Engineering a minibinder against a GNAT family N-acetyltransferase

The target is a GNAT family N-acetyltransferase from Actinomycetes.

Target sequence: MRIRAATREDLPLLRELERAAGAPFTAIGMPEIAEDEPPTVEELAHYLDGGTALVALSDEGGGRAGGDADDGRAGGEEGERGTPVGYLLAEPVDGALHIEQVSVHPGHARRGIGRALIEHLAATTDAPALTLTTFADVPWNAPYYARFGFRPLADAEITPGLREIRRREAGHGLDRWPRLCMRREIGAGLS

Starting binder: MTNEEKKIKILKKALNLAKKEGLDLEEISIMKRFIKFQQKEWEKIDMFPSSAEDVLEAFKILKKQ

A model of the two together, with the target as the first chain:
């Protein structure tokens, strides 16, 4: 598995990944998941220009070493055009980098792809911190992000941009259950 | 069976268990919304419950909040 910055050529494939993940849910009486439209190519492109977009690629074609970046179409083409098996979208929010979405192809689940995307972001960003939101009271969510170095934010620590994100989540129906903002400091600054 | 097929089977069984335990149509609709949002979290952290009972219990914990 390789992780790199997304390109415009990746964006239609990310939309296909989301559709593939949702398609089987119709058969079990949950068509609303299958019918969710992925973000448009234009919406995804905003992360290329104003944020961060990462793709994870399958290693099945691995070992195609092209040493020539200008002719990267030979070996580098396989490294650049490989089939995305996951992706991450993030954007600047109040000086931190907020993870908006992490998606993993269902055929590649249980391979640590989501964690690898988050760790790659942490290793390569210039931002002082990463943030995310998750369900507060589901017993698995916050403890798992804590293993990645995320800590929950108290209400007094929630910045204006994070409050706006929670307000938008409420507009999509996520406010039925409490949401939690979490933050991971980047670097060796231990508390 | 693939990991996706296992996930779909577990979710179907969880909805059926909820019906057997007497959850009404409104509660089932709410449980479907929970599943819609939470299943993305399970994929991100490579943590998917191994049983339908675990899914239903997680929903019950949320309902009590």
């Amino acid at each position: 598995m390789r992780i790199r910055a997304a390109t415009r050529e990746d964006l239609p494939l990310l939309r296909e990944l989301e559709r593939a993940a949702g398609a089987p849910f119709t058969a079990i009486g949950m068509p609303e998941i299958a019918e969710d439209e992925p973000p448009t190519v234009e919406e995804l492109a905003h992360y290329l220009d104003g944020g961060t977009a990462l793709v994870a690629l399958s290693d099945e074609g691995g070992g195609r070493a092209g040493g020539d970046a200008d002719d990267g179409r030979a070996g580098g083409e396989e490294g650049e055009r490989g089939t995305p098996v996951g992706y991450l979208l993030a954007e600047p929010v109040d000086g931190a980098l907020h993870i908006e979405q992490v998606s993993v192809h269902p055929g590649h689940a249980r391979r640590g792809i989501g964690r690898a995307l988050i760790e790659h972001l942490a290793a390569t960003t210039d931002a002082p911190a990463l943030t995310l939101t998750t369900f507060a009271d589901v017993p698995w969510n916050a403890p798992y992000y804590a293993r990645f170095g995320f800590r929950p934010l108290a209400d007094a620590e929630i910045t204006p941009g994070l409050r706006e994100i929670r307000r938008r989540e409420a507009g999509h129906g996520l406010d039925r259950w409490p949401r939690l903002c979490m933050r991971r400091e980047i670097g060796a600054g231990l508390s | 069976m693939t990991n996706e097929e296992k996930k779909i089977k577990i979710l179907k069984k969880a909805l059926n268990l909820a019906k057997k335990e007497g959850l009404d149509l409104e509660e089932i609709s709410i449980m479907k919304r929970f599943i819609k949002f939470q299943q993305k979290e399970w994929e991100k952290i490579d943590m998917f419950p191994s049983s339908a009972e675990d899914v239903l219990e997680a929903f019950k914990i949320l309902k009590k909040q």

Every structure and outcome here is a computed prediction, not a laboratory measurement.

The first mutant is I10L+W42F. Binder Ile10 has no steady target contact, while Trp42 rests on target Trp140. The predicted interaction is preserved, and the starting design remains the parent, the best design so far. Leu10 finds no partner and Phe42 still meets Trp140, suggesting that a smaller ring suffices in this setting.

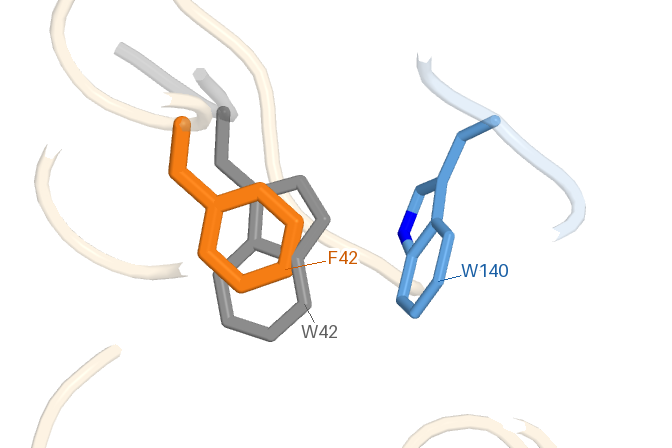
W42F beside target Trp140, with the old side chain gray, the new one orange and the target blue. Throughout, dashed lines are the polar contacts of just the one model drawn; only those that persist from model to model count as bonds in the text.

E41L+I45H replaces Glu41, which hydrogen-bonds to target Thr134 and Tyr145, and Ile45, which lies against target Tyr144 and Tyr145. The pair impairs predicted binding. The mutant cannot be placed reliably on the target. Leucine cannot make the glutamate's hydrogen bonds, but either change could be responsible.

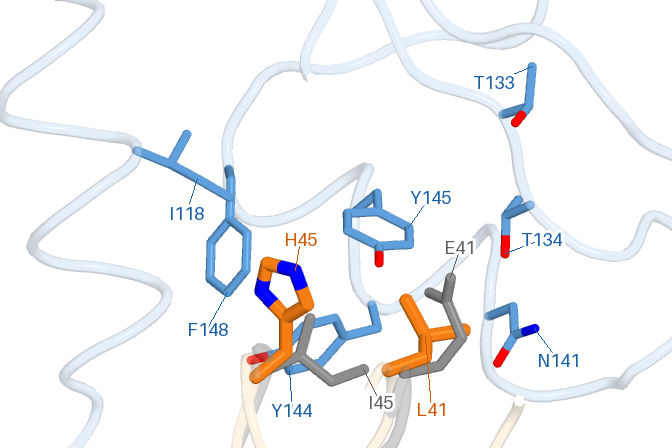
E41L+I45H among target Thr134, Asn141, Tyr144 and Tyr145.

I8L alters a first-helix residue that touches target Pro24 and Phe25. With it installed, the binder is predicted to be far superior and becomes the parent. Leu8 keeps both contacts and also reaches target Ile28. Branching farther from the backbone probably lets it cover this hydrophobic patch more fully.

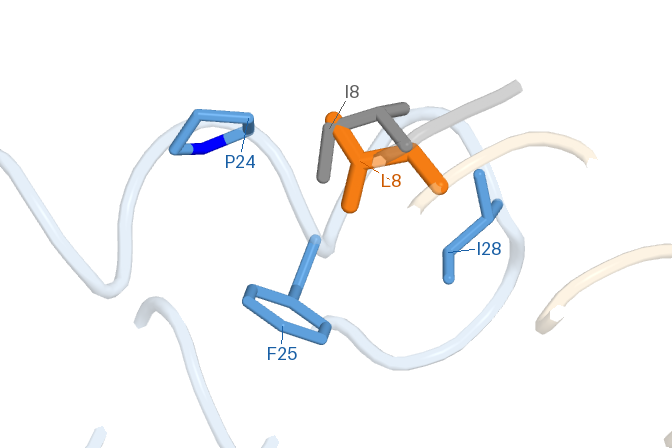
I8L with target Pro24, Phe25 and Ile28.

E43Y replaces a second-helix glutamate that only grazes target Ala21, Ser103 and Val104. Predicted affinity declines sharply from the parent. Tyr43 reaches target Pro106 and Ala109, but binder Ile30 and Phe34 lose contacts elsewhere, so accommodating the ring may shift the helix.

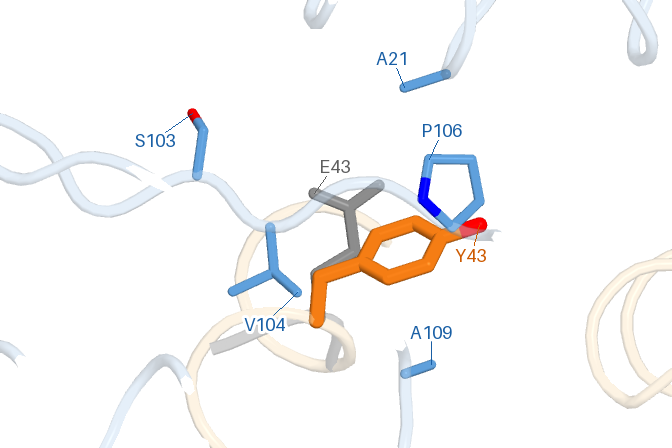
E43Y with target Ala21, Ser103, Val104, Pro106 and Ala109.

K36E+Q38L changes Lys36, which forms a salt bridge with target Asp36, and Gln38, which touches target Phe135 and Trp140 and hydrogen-bonds to Asn141. The computed binding outlook is strongly negative, and no dependable binding mode emerges. Charge repulsion and a lost hydrogen bond are both plausible causes.

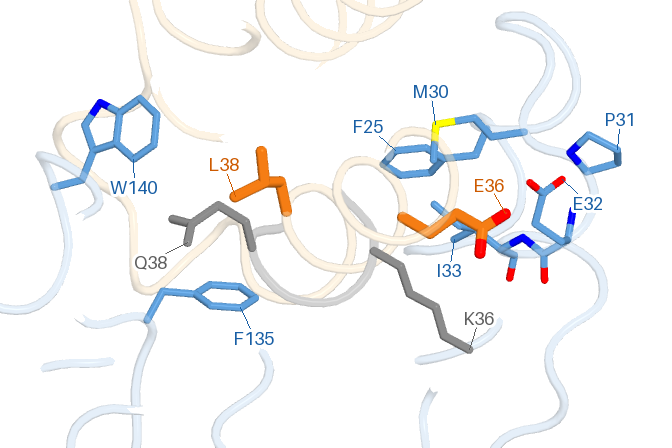
K36E+Q38L laid onto the parent's pose, near target Ile33, Phe135 and Trp140.

In I30L+R33E, the original Ile30 touches target Trp177, and Arg33 skims target His172 and Gly173. The modelled interaction is strengthened, and both changes are carried forward. Leu30 now leans on target Arg176, with which Glu33 forms a salt bridge. Charge complementarity may help, as may new third-helix contacts with target Trp177 and Pro178, but neither change is tested alone.

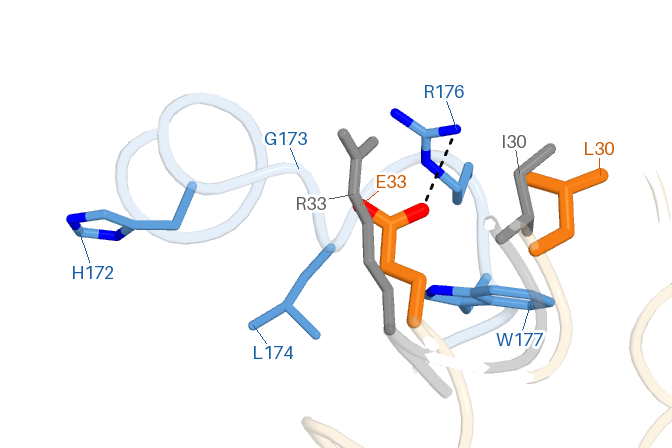
I30L+R33E with target His172, Gly173, Arg176 and Trp177.

E4L+K44D replaces Glu4, which touches target Pro106, and Lys44, which contacts target Val102 and hydrogen-bonds to Tyr145. The pair greatly impairs predicted binding. Leu4 adds target Pro24, but Asp44 loses the lysine's partners, probably because it is too short. Either change may carry the cost.

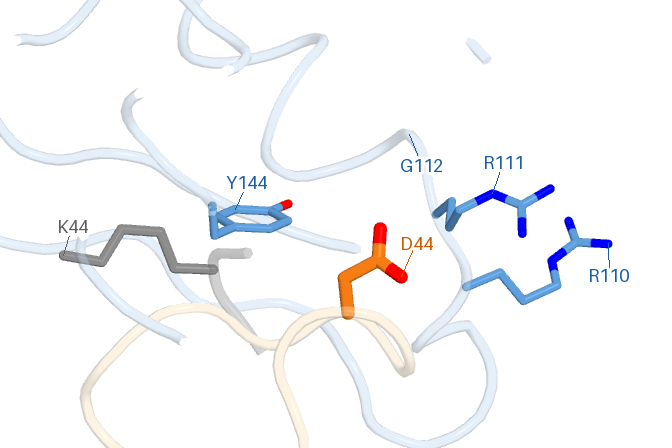
K44D near target Arg110, Arg111, Gly112 and Tyr144, with the parent laid onto the new pose.

N3E+A58G changes Asn3, which lies against target Arg110, and Ala58, which meets target Trp140. The mutant is expected to be an inferior binder. Glu3 gains a salt bridge with Arg110, while Gly58 scarcely reaches Trp140. Lost methyl packing and a more flexible helix may outweigh the new charge pair.

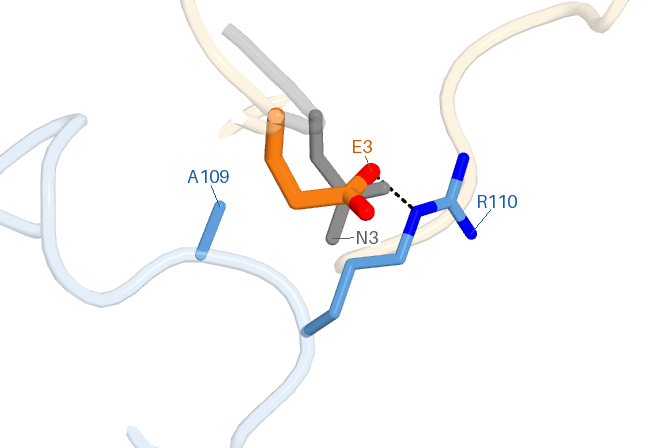
N3E with target Ala109 and Arg110.

E43Y is now made in the parent carrying I30L+R33E, where Glu43 still only brushes target Ala21, Ser103 and Val104. Computed affinity declines. Tyr43 again meets target Pro106 and Ala109, this time without losses elsewhere, so the contacts do not explain the recurring penalty.

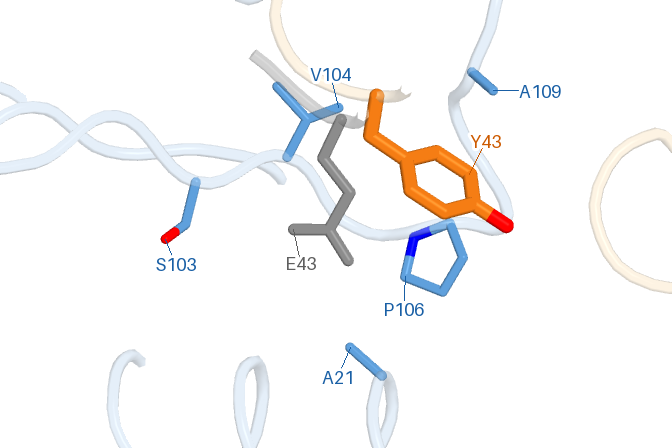
E43Y near target Ala21, Ser103, Val104, Pro106 and Ala109.

W42V+I45V shrinks two residues that touch target Trp140, with Ile45 also meeting Tyr144 and Tyr145. The predicted outlook for binding is strongly negative. Val42 moves to target Tyr145, Val45 has no stable partner, and binder Lys40 trades target Glu18 for Asp36. This suggests that the second helix slips when both side chains lose bulk.

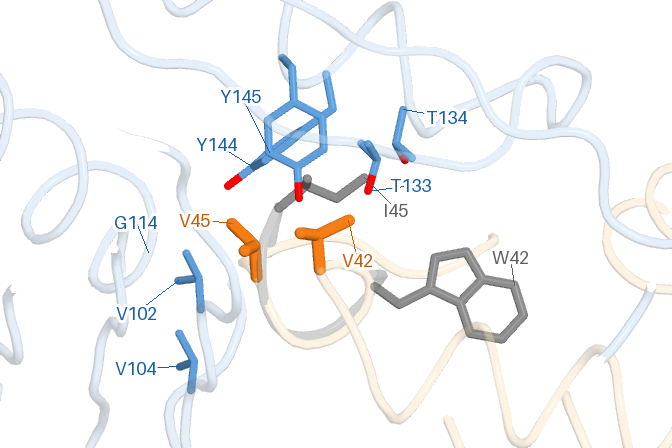
W42V+I45V among target Val102, Thr134, Tyr144 and Tyr145.

E4Y+I61R replaces Glu4, on target Pro106, and Ile61, which hardly reaches target Asp137. The modelled interaction is greatly weakened. Tyr4 adds target Pro24 and a hydrogen bond to the Ala21 backbone, while Arg61 stays peripheral. Binder Glu41 and Lys44 lose interactions with target Tyr145, which may matter more than these gains.

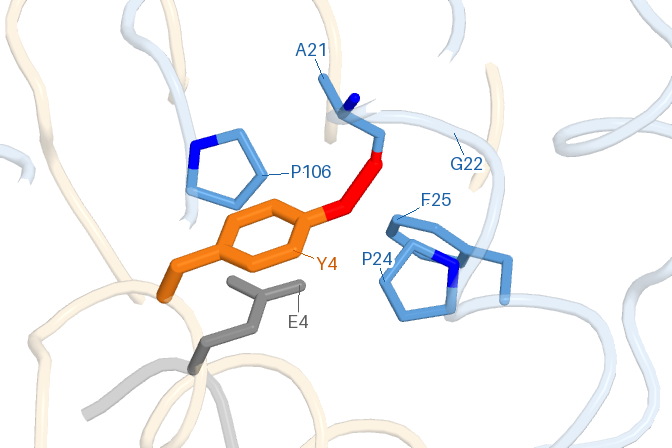
E4Y with target Ala21, Pro24 and Pro106.

E4H changes only the glutamate on target Pro106. It severely impairs predicted binding. His4 adds target Pro24, and binder Phe34 loses target Val138, which hardly explains so large an effect. Leucine, tyrosine and histidine all remove a negative charge here, so that charge may be valuable.

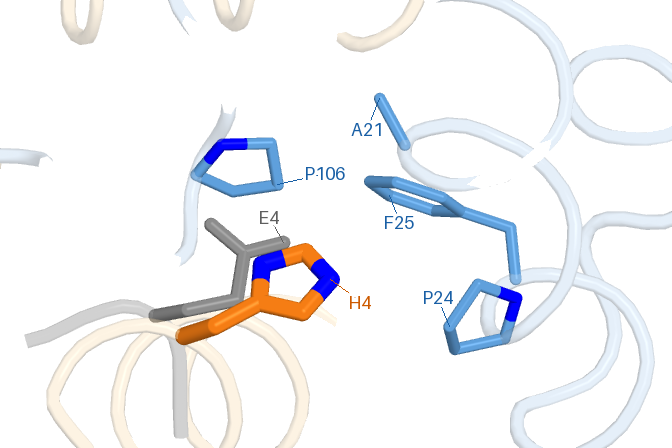
E4H with target Ala21, Pro24, Phe25 and Pro106.

F48M+D54E alters two marginal residues, loop Phe48 near target Arg110 and third-helix Asp54 near target Trp140. The mutant is predicted to be a superior binder and becomes the parent. Met48 remains marginal, whereas Glu54 settles against target Pro139 and Trp140. Its extra methylene plausibly supplies the reach, although Met48 may also contribute.

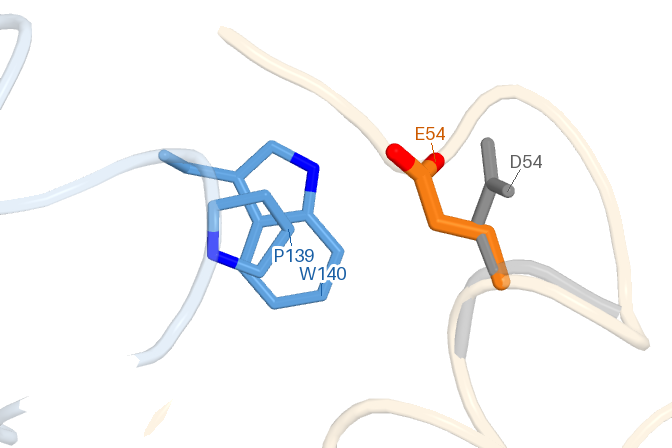
D54E with target Pro139 and Trp140.

E33Y+Q38W replaces Glu33, which in this parent only skims target Gly173 and Trp177, and Gln38, set among target Phe135, Trp140 and Asn141. Predicted affinity falls steeply, and the binder's placement becomes uncertain. Both mutants lacking Gln38 behave this way, hinting that its amide matters, though each carries a second change.

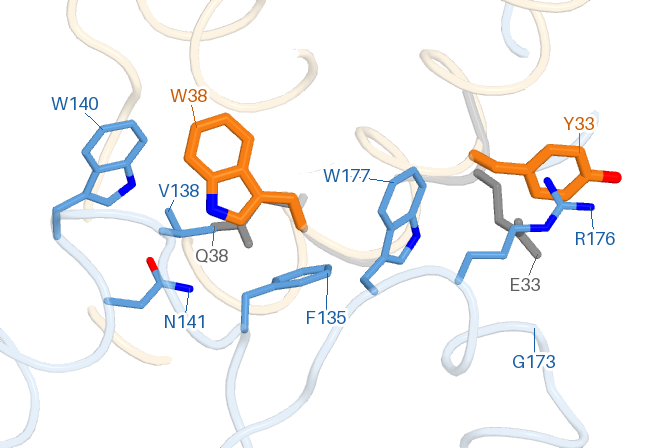
E33Y+Q38W with target Phe135, Trp140, Asn141, Gly173 and Trp177.

E41A+A58V removes the carboxylate bonded to target Thr134 and Tyr145 and enlarges the alanine on target Trp140. The computed binding outlook is strongly negative, with no well-defined complex. Lost hydrogen bonds would fit both Glu41 mutants, but Val58 could also crowd Trp140.

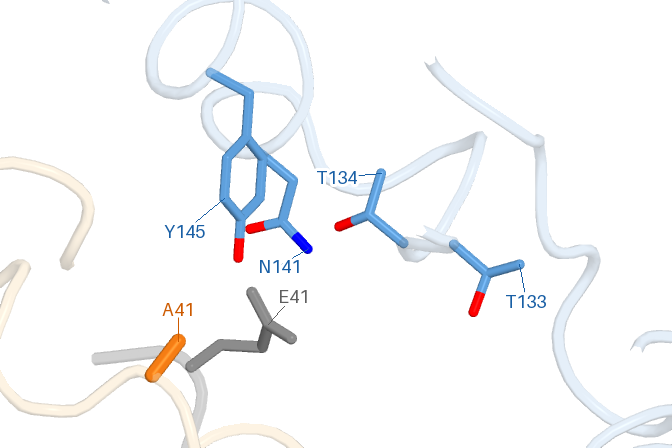
E41A with target Thr133, Thr134, Asn141 and Tyr145.

M48Y+F59W changes Met48, at the fringe of target Arg110 and Trp140, and Phe59, which rests on target Trp177. The predicted interaction is weakened. Tyr48 engages Arg110 and Trp59 keeps Trp177, but binder Glu54 loses target Pro139, and binder Leu62 loses target Phe135 and Pro178. The added bulk may displace the third helix.

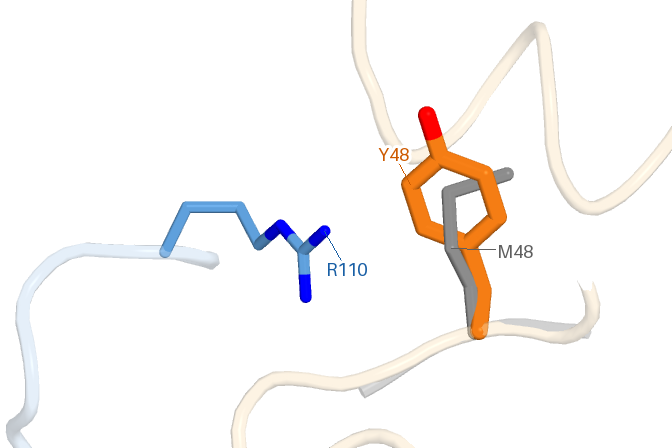
M48Y with target Arg110.

W42F alone trims the ring lying on target Trp140. In this parent it greatly impairs predicted binding. Phe42 keeps that contact, but binder Gln38 switches its hydrogen bond from target Asn141 to Trp140, and binder Lys44 and Ala58 lose packing. The same change is tolerated alongside I10L in the starting design, so its cost apparently depends on the surrounding sequence.

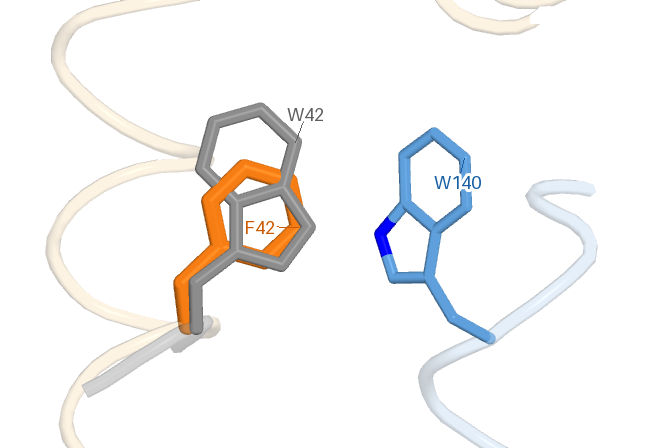
W42F beside target Trp140.

The best design is I8L+I30L+R33E+F48M+D54E, which has a confidently modelled interface and is predicted to bind far better than the start.

Final binder: MTNEEKKLKILKKALNLAKKEGLDLEEISLMKEFIKFQQKEWEKIDMMPSSAEEVLEAFKILKKQ

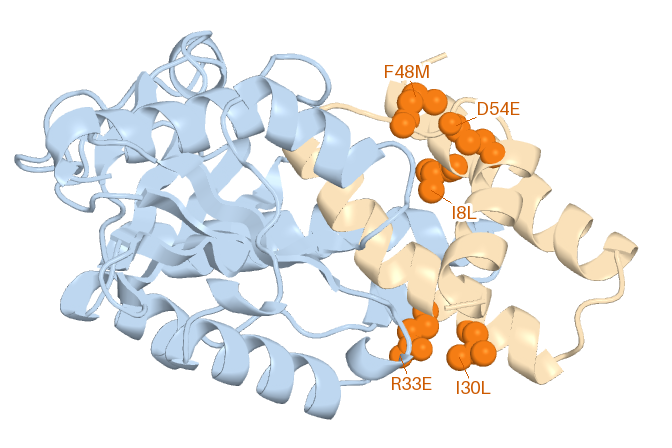
The final complex, with the target pale blue, the binder pale orange and the changed side chains as orange spheres.

The predictions favor a binder whose second helix keeps its polar anchors: Gln38 for target Asn141, Glu41 for target Thr134 and Tyr145, Lys44 for target Tyr145, and Lys36 and Lys40 for target Asp36 and Glu18. That evidence comes from contacts and paired changes. Around target Trp140, they favor bulky Trp42 and Ile45 together with small Ala58, and the clearest single gain is Leu8 on target Pro24, Phe25 and Ile28. Leu30 with Glu33, and Met48 with Glu54, are favored as pairs.

The predictions disfavor replacing binder Glu4, placing tyrosine at position 43, shrinking positions 42 and 45, and exchanging the polar anchors for hydrophobic or oppositely charged residues. New contacts at the rim appear to be worth little when the central ones loosen.